Editing a minibinder against shikimate kinase

The target is shikimate kinase from Bacteroidales, an enzyme of the pathway that leads to the aromatic amino acids.

Target sequence: MRRIFLIGYMGAGKTTMGKELSKQSGLSFIDLDHFMEGRYRKTVRQLFEEKGEETFRQIEKKALYEVADFENVVISTGGGTPCFFDNMAYMNSIGTTVYLKASPQGLSERLEHCRPNRPLLKGLSGEGLMNFVAESLAQRVPFYEQAHITFDVEVLVTEHHVIAQASKLQEMIDTRYS

Starting design, a helical minibinder of 78 residues: SALEAELAELRARDAADEKEHEKIEKKAKEELAKGLSKAERKELLDWELEAFSKNFDEHMKIVNRMEEIEEELARLRQ

Structure prediction before any mutation:
């Protein structure tokens, strides 16, 4: 029985890695944000803006506990999920947590391509975006580093990189169980 | 105009999809209220995940197309 939680900052590739890991391992894949969006028929941005952070984090916690009832699953979480309530401790108690780690520079470069769709990043580019990411990431790292496995995804750019890195990650997870 | 007619049709489709979402919610509540086994709860959750996901993905396609039309109409008013 396996539960794998992928955590990390936005742009770390949690969904991309999760889908590939699911494909190679035969585990089901669940994206927590997409699960919430389907349930509420709203984007996570809309949920956050319309209901406020406190209510959004309660919705997120309930969604996490609900999807964690699945067995043999890879779950990608939101960037903030590990940082609230007992979520990080909960995930550590029922499954294997994997922090997908990239440098602030690596993350900011990836986020440049998605910038129009991130309200908090609006108007940020180059050094400004990198500094924002570095500061924001520093606040979250104490939670992310509680993960069972830290996995470097600095070069997770192409499909070939994703396939190769998912194989390496699976070996690390299997080694931990041996 | 053709664009305004498409926009009206997209709004009607999205309203219908919203009512379908309400039916999915109602069915999920009714099934859960039956006192399900662990296996039956898992089956219900699998069904919910797919049903809600399909409904939301269609909603987003509609929203994205409506935004494209609204932008085009705004340009035409210039």
């Amino acid at each position: 029985m396996r539960r794998i939680f992928l955590i990390g900052y936005m742009g770390a590739g949690k969904t991309t890695m999760g889908k590939e890991l699911s494909k190679q391992s035969g585990l089901s894949f669940i994206d927590l944000d997409h699960f919430m969006e389907g349930r509420y028929r709203k984007t996570v941005r809309q949920l956050f803006e319309e209901k406020g952070e406190e209510t959004f984090r309660q919705i997120e916690k309930k969604a996490l506990y609900e999807v964690a009832d699945f067995e043999n699953v890879v779950i990608s979480t939101g960037g903030g999920t590990p940082c609230f309530f007992d979520n990080m401790a909960y995930m550590n108690s029922i499954g294997t947590t994997v922090y997908l780690k990239a440098s602030p520079q690596g993350l900011s470069e990836r986020l440049e391509h998605c910038r129009p769709n991130r309200p908090l990043l609006k108007g940020l580019s180059g050094e400004g975006l990198m500094n924002f990411v570095a500061e924001s990431l520093a606040q979250r790292v104490p939670f992310y580093e509680q993960a069972h496995i830290t996995f470097d995804v600095e070069v997770l750019v192409t499909e070939h990189h994703v396939i190769a890195q998912a194989s390496k990650l699976q070996e690390m997870i299997d080694t931990r169980y041996s | 105009s053709a664009l305004e007619a498409e926009l009206a049709e997209l709004r009607a489709r999205d309203a219908a999809d919203e009512k379908e979402h309400e039916k999915i919610e109602k069915k999920a509540k009714e099934e859960l209220a039956k006192g399900l086994s662990k296996a039956e709860r898992k089956e219900l959750l699998d069904w919910e995940l797919e049903a809600f996901s399909k409904n939301f993905d269609e909603h987003m396609k509609i929203v994205n197309r409506m935004e494209e039309i609204e932008e085009e109409l705004a340009r035409l008013r210039q």

The site centres on a target helix that carries His34, Phe35, Glu37, Gly38 and Arg39, and on the loop after it, with Arg41, Lys42 and Thr43. The target's Glu66 and Phe70 lie to one side. The binder's first helix passes by target Arg41, while its second runs across the site. All structures and outcomes here are computed, not measured. Each variant is built on the best design so far and compared with it.

1. The edits L45Y and L49P replace two leucines in the binder's second helix, which rest against target Phe70 and Phe35, respectively. After these edits, the binder is predicted to bind far more loosely, and neither is kept. No reliable binding pose emerges, so the new contacts are unknown. Proline lacks the backbone NH that a helix needs for its hydrogen bonds, which makes it a plausible cause, but its effect cannot be separated from the tyrosine's.

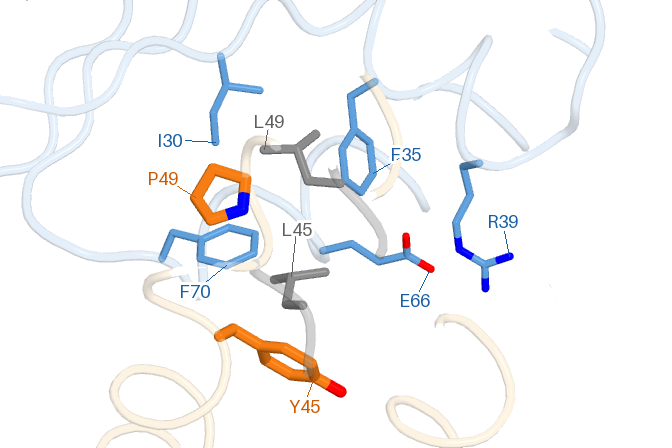
L45Y and L49P near target Phe35, Glu66 and Phe70, with old side chains in gray, new ones in orange and target residues in blue. Throughout, dashed lines are the polar contacts of just the one model drawn; the discussion ignores those that don't recur across predictions.

2. The edit under evaluation is F56R. Binder Phe56 lies where the target helix turns into the loop, touching Glu37, Gly38, Arg41, Lys42 and Thr43. The variant is modelled as a much looser binder than the starting design and is dropped. It cannot be placed on the target with confidence, perhaps because a flexible, positive side chain is a poor substitute for a flat ring beside target Arg41 and Lys42.

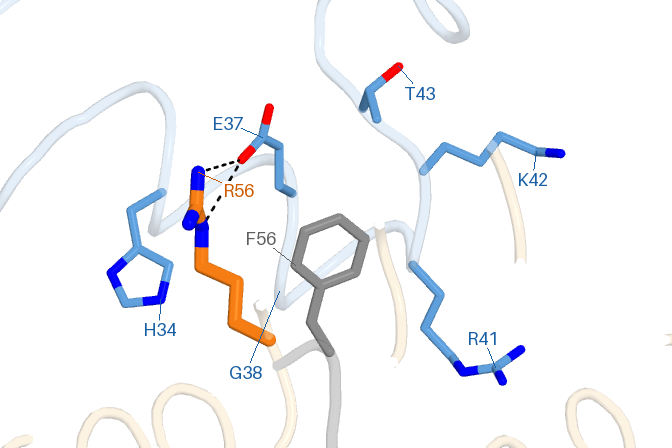
F56R among target Glu37, Gly38, Arg41, Lys42 and Thr43.

3. The edit F52W enlarges a binder ring that lies against target Gly38 and Arg39. The predicted outcome for binding is a steep decline, so Phe52 stays. The variant has no dependable pose. Because target Gly38 has no side chain, a ring can come close to the backbone there, and tryptophan may be too bulky for that fit.

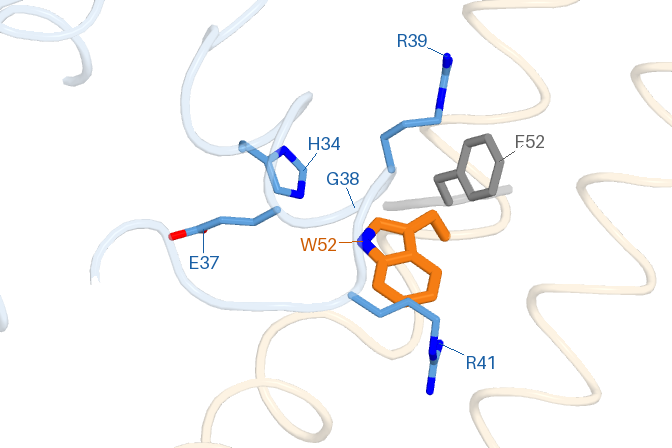
F52W beside target His34, Gly38 and Arg39.

4. In the binder's first helix, E18Q removes the charge from a glutamate that leans on target Arg41. After this edit, binding is expected to be much weaker, and the variant is set aside. Its placement is uncertain, and the contacts do not explain why so mild a substitution costs so much.

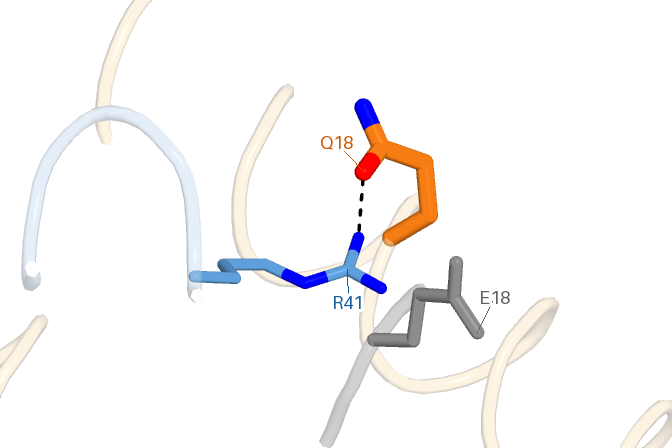
E18Q next to target Arg41.

5. Next comes S53G, at a binder serine that only grazes target His34. The result is a predicted tighter binder than the starting design, and S53G is carried forward. Gly53 also just brushes His34, but elsewhere binder Lys42 now meets target Phe70. Glycine usually destabilizes a helix, yet losing this side chain may let the binder settle a little differently on the target.

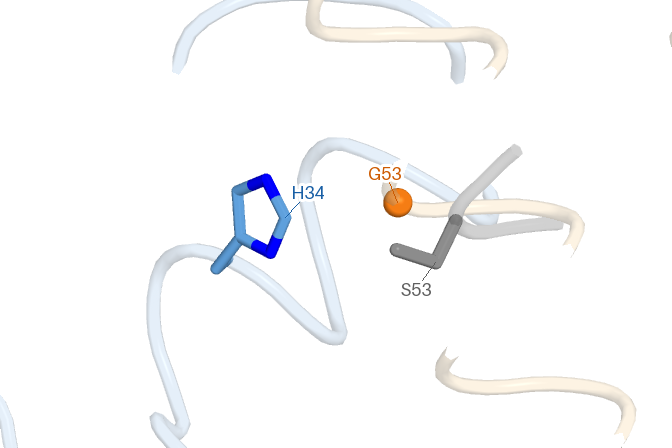
S53G beside target His34.

6. The edit F56Y adds a hydroxyl to the binder ring that sits among target Glu37, Gly38 and the Arg41 loop. The computed outcome is a large drop in binding, and the edit is not kept. With no trustworthy pose for the variant, there are no contacts to account for the drop.

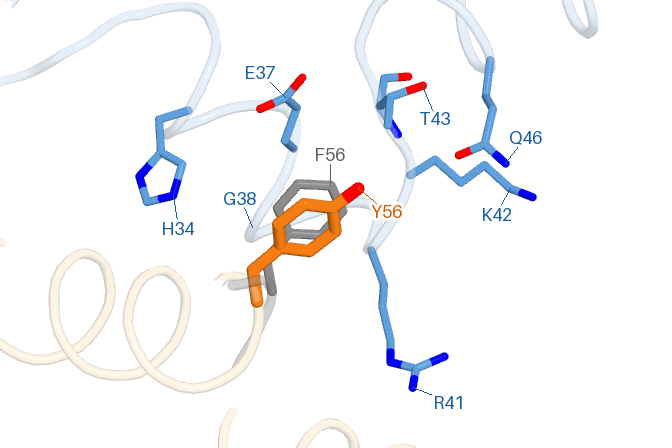
F56Y laid onto the earlier design's pose, near target His34, Glu37, Arg41, Thr43 and Gln46.

7. Binder Asp17 forms a salt bridge with target Arg41 in the best design so far, and D17W swaps it for a large aromatic residue. After the edit, the binder is predicted to hold on far more weakly, so the tryptophan is discarded. No clear bound arrangement is found. The ring cannot form the salt bridge and may crowd the other binder residues gathered around Arg41.

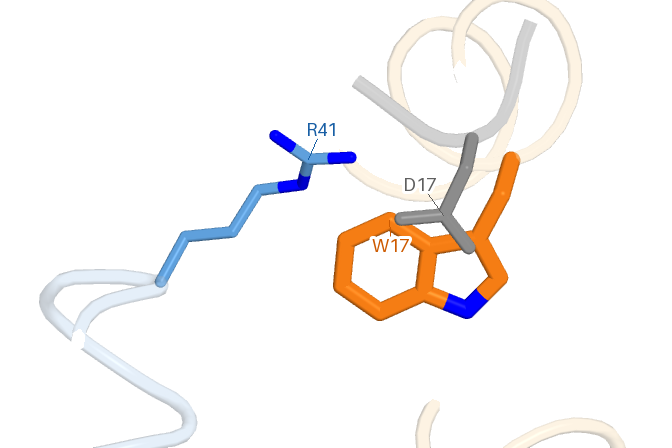
D17W overlaid on the earlier design's pose, with target Arg41.

8. The edit F52G strips away the binder ring that covers target Gly38 and Arg39. This variant is modelled as a far looser binder than the best design so far and is dropped. Its pose is unresolved. Glycine probably leaves a gap over the target helix, and next to binder Gly53 it may also make the second helix too flexible.

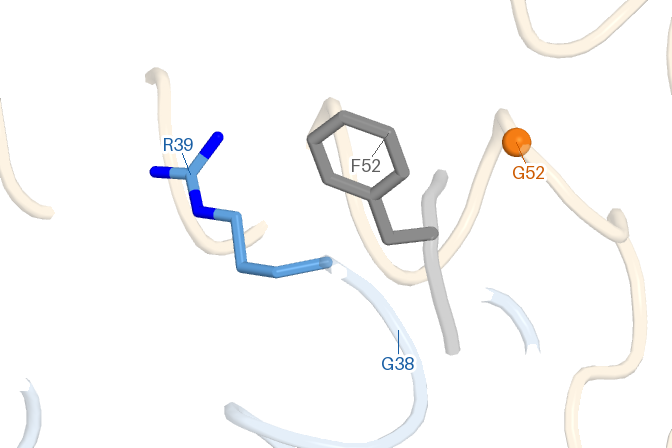
F52G opposite target Gly38 and Arg39.

9. Two edits are made together, H21W and F52E. Binder His21 hydrogen-bonds to the backbone of target Gly38 and Arg39 and touches Arg41, while binder Phe52 lies on the same Gly38 and Arg39. The predicted outcome is a sharp decline, and both edits are left behind. The variant finds no convincing position. Tryptophan may disrupt the backbone hydrogen bonds, and glutamate may bury a charge, but neither edit can be singled out.

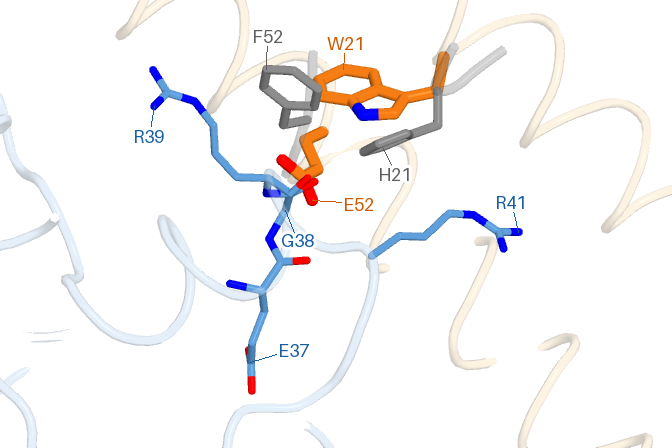
H21W and F52E placed on the earlier design's pose, with target Glu37, Gly38, Arg39 and Arg41.

10. The edit D17Q replaces the binder aspartate that pairs with target Arg41 by a longer, neutral amide. Afterwards the binder is expected to bind about as before, and the edit is not adopted. Gln17 hardly contacts Arg41, and binder Lys38 comes near the similarly charged target Arg3. The salt bridge from position 17 thus seems dispensable, which points to bulk as the trouble with tryptophan.

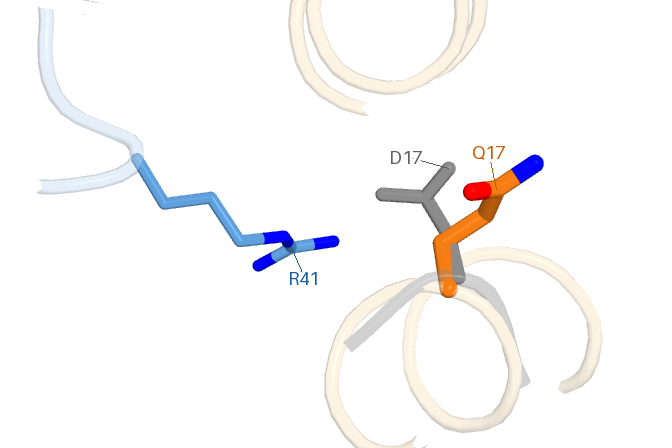
D17Q next to target Arg41.

11. Under evaluation now is E18G, which removes the binder glutamate side chain resting on target Arg41. The variant is predicted to bind about as tightly as the best design so far, which stays unchanged. Gly18 makes almost no contact with Arg41. Neither charge nor packing appears essential here, so lost charge is a poor explanation for the result of E18Q, although that edit was made before Gly53 was present.

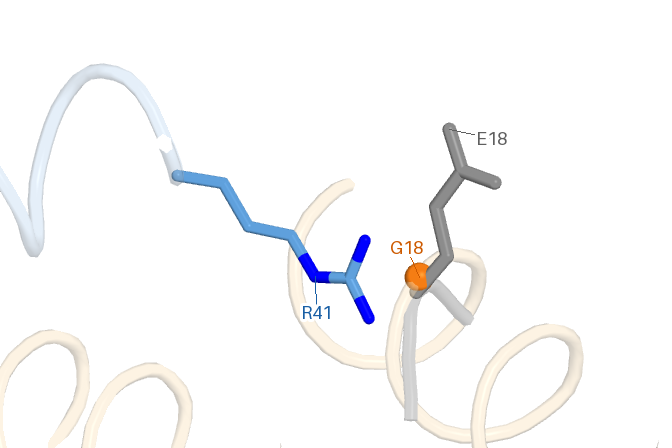
E18G beside target Arg41.

12. The edits L49H and F56E make two hydrophobic binder positions polar. Leu49 touches target Ile30 and Phe35, and Phe56 touches target Glu37, Gly38 and the Arg41 loop. The computed outcome is a large loss of binding, and neither edit is kept. No reliable pose is available. Histidine may suit the greasy patch poorly, and glutamate may be repelled by target Glu37, but the share of each is unknown.

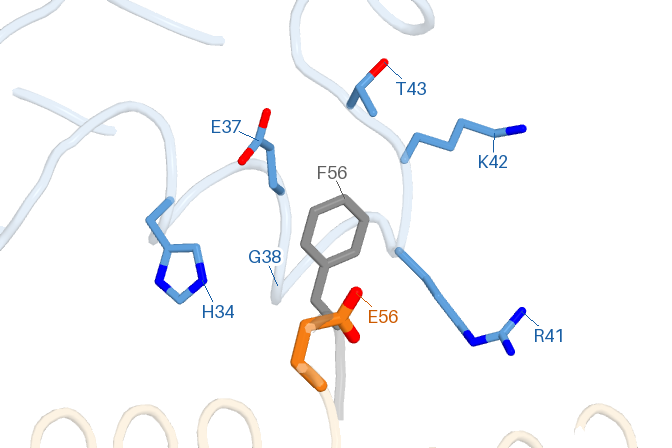
F56E superimposed on the earlier design's pose, among target Glu37, Gly38, Arg41, Lys42 and Thr43.

13. The edit D17N turns binder Asp17, with its salt bridge to target Arg41, into a neutral amide of nearly the same size. After this edit, the binder is predicted to bind more tightly, and D17N joins S53G. Asn17 makes a hydrogen bond to Arg41. Given that the longer glutamine barely engages the arginine, geometry seems to matter more than charge here. A neutral residue may also sit more comfortably between binder Asp14 and Glu18.

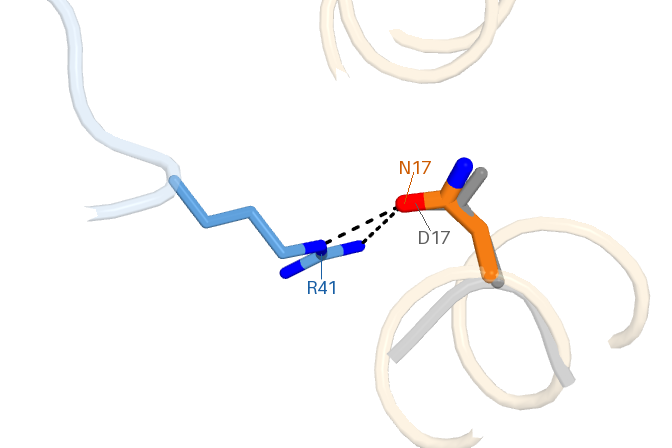
D17N next to target Arg41.

14. F56Y is evaluated on the design that now carries Asn17, where binder Phe56 still lies against target Glu37, Gly38 and the Arg41 loop. The modelled binding roughly equals that of the best design so far, and Phe56 remains. Tyr56 keeps most of the ring's contacts, gaining target His34 and losing Thr43. The contrast with variant 6 suggests that an edit's effect can depend on the rest of the binder, or on uncertainty in the prediction.

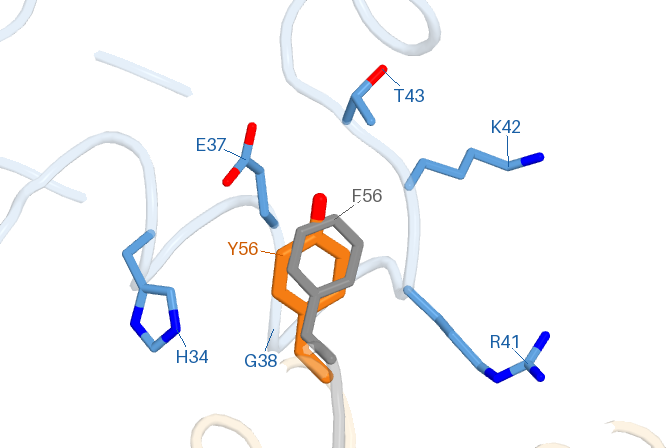
F56Y among target His34, Glu37, Gly38, Arg41, Lys42 and Thr43.

15. The edits D46W and L49I are made in the binder's second helix. Asp46 has no consistent contact with the target, while Leu49 rests on target Ile30 and Phe35. The predicted outcome is an improvement, and both edits are carried forward. Trp46 lies against target Ser28, Ile30 and Phe70, and Ile49 keeps the leucine's partners while adding Phe70. Binder Lys42 also comes to touch target Asp69, and binder Leu45 reaches target Glu66. Fuller coverage of a largely hydrophobic patch is the likely reason, though the credit belongs to the pair.

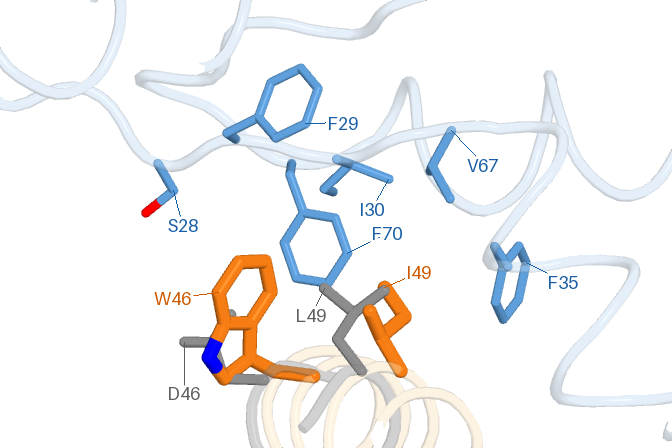
D46W and L49I with target Ser28, Ile30, Phe35 and Phe70.

16. F56Y is now applied to the design with Trp46 and Ile49, in which binder Phe56 has the same neighbours, from target Glu37 to Thr43. After the edit, binding is expected to stay much the same, so Phe56 is retained. Tyr56 again trades target Thr43 for His34, and its hydroxyl seems to bring no net benefit.

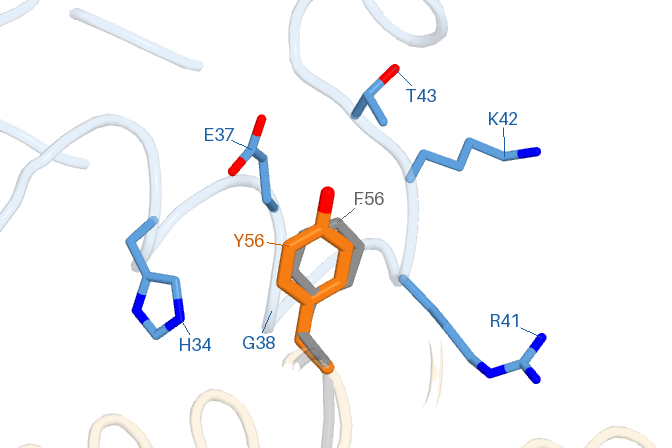
F56Y near target His34, Glu37, Gly38, Arg41, Lys42 and Thr43.

17. The edits evaluated are F52Q, at the binder ring on target Gly38 and Arg39, and G53S, which restores serine where the binder skims target His34. The variant is predicted to be about as tight a binder as the best design so far, and neither edit is adopted. Gln52 touches Gly38 but not Arg39, and Ser53 only grazes His34. Binder Lys42 gains a salt bridge to target Glu71, while binder His21 loses its hydrogen bond to the Gly38 backbone. These shifts may offset each other, and in this setting a ring at position 52 appears not to be required.

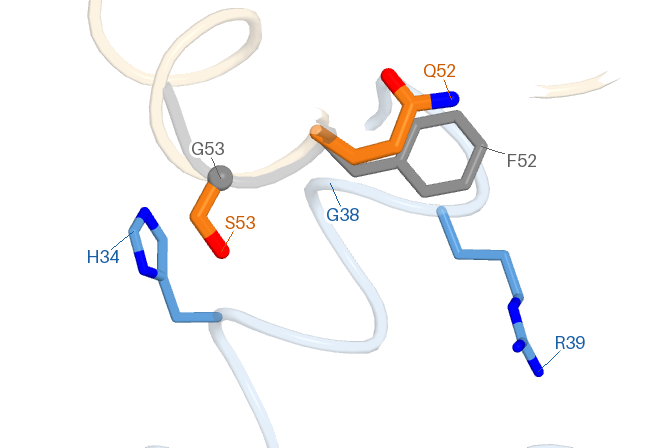
F52Q and G53S opposite target His34, Gly38 and Arg39.

The best design overall is variant 15, which carries D17N, D46W, L49I and S53G. It is predicted to bind far better than the starting design, and its interface is modelled with confidence.

Final sequence: SALEAELAELRARDAANEKEHEKIEKKAKEELAKGLSKAERKELLWWEIEAFGKNFDEHMKIVNRMEEIEEELARLRQ

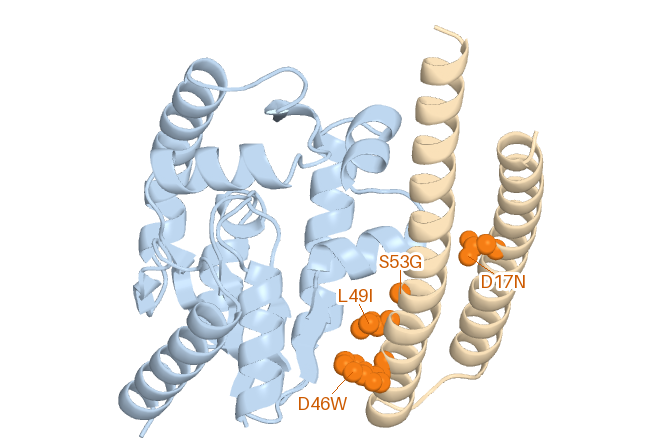
The whole final complex, with the target in pale blue, the binder in pale orange and the side chains that differ from the start as orange spheres.

For this target, the predictions favor a binder that surrounds target Arg41 with polar side chains. Binder Asp14 supplies a salt bridge, Asn17 and His59 supply hydrogen bonds, and His21 rests on the arginine while bonding to the nearby target backbone. Of the residues tried at position 17, the short neutral amide does best. The other roles are read from the structure, since those residues are never edited alone.

Along the binder's second helix, the predictions favor hydrophobic cover. Leu45, Trp46 and Ile49 together span target Ile30, Phe35 and Phe70. Phe52 suits the surface over target Gly38, with glycine beside it at position 53, although glutamine and serine together do about as well. Position 56 prefers an aromatic ring against the target's Arg41 loop, and phenylalanine is the safer choice, as tyrosine at best matches it.

The predictions disfavor tryptophan at binder positions 17 and 52, glycine at 52, arginine at 56 and, for unclear reasons, glutamine at 18. Tyrosine at 45, proline or histidine at 49, tryptophan at 21 and glutamate at 52 or 56 also call for caution, though each appears only within a pair of edits.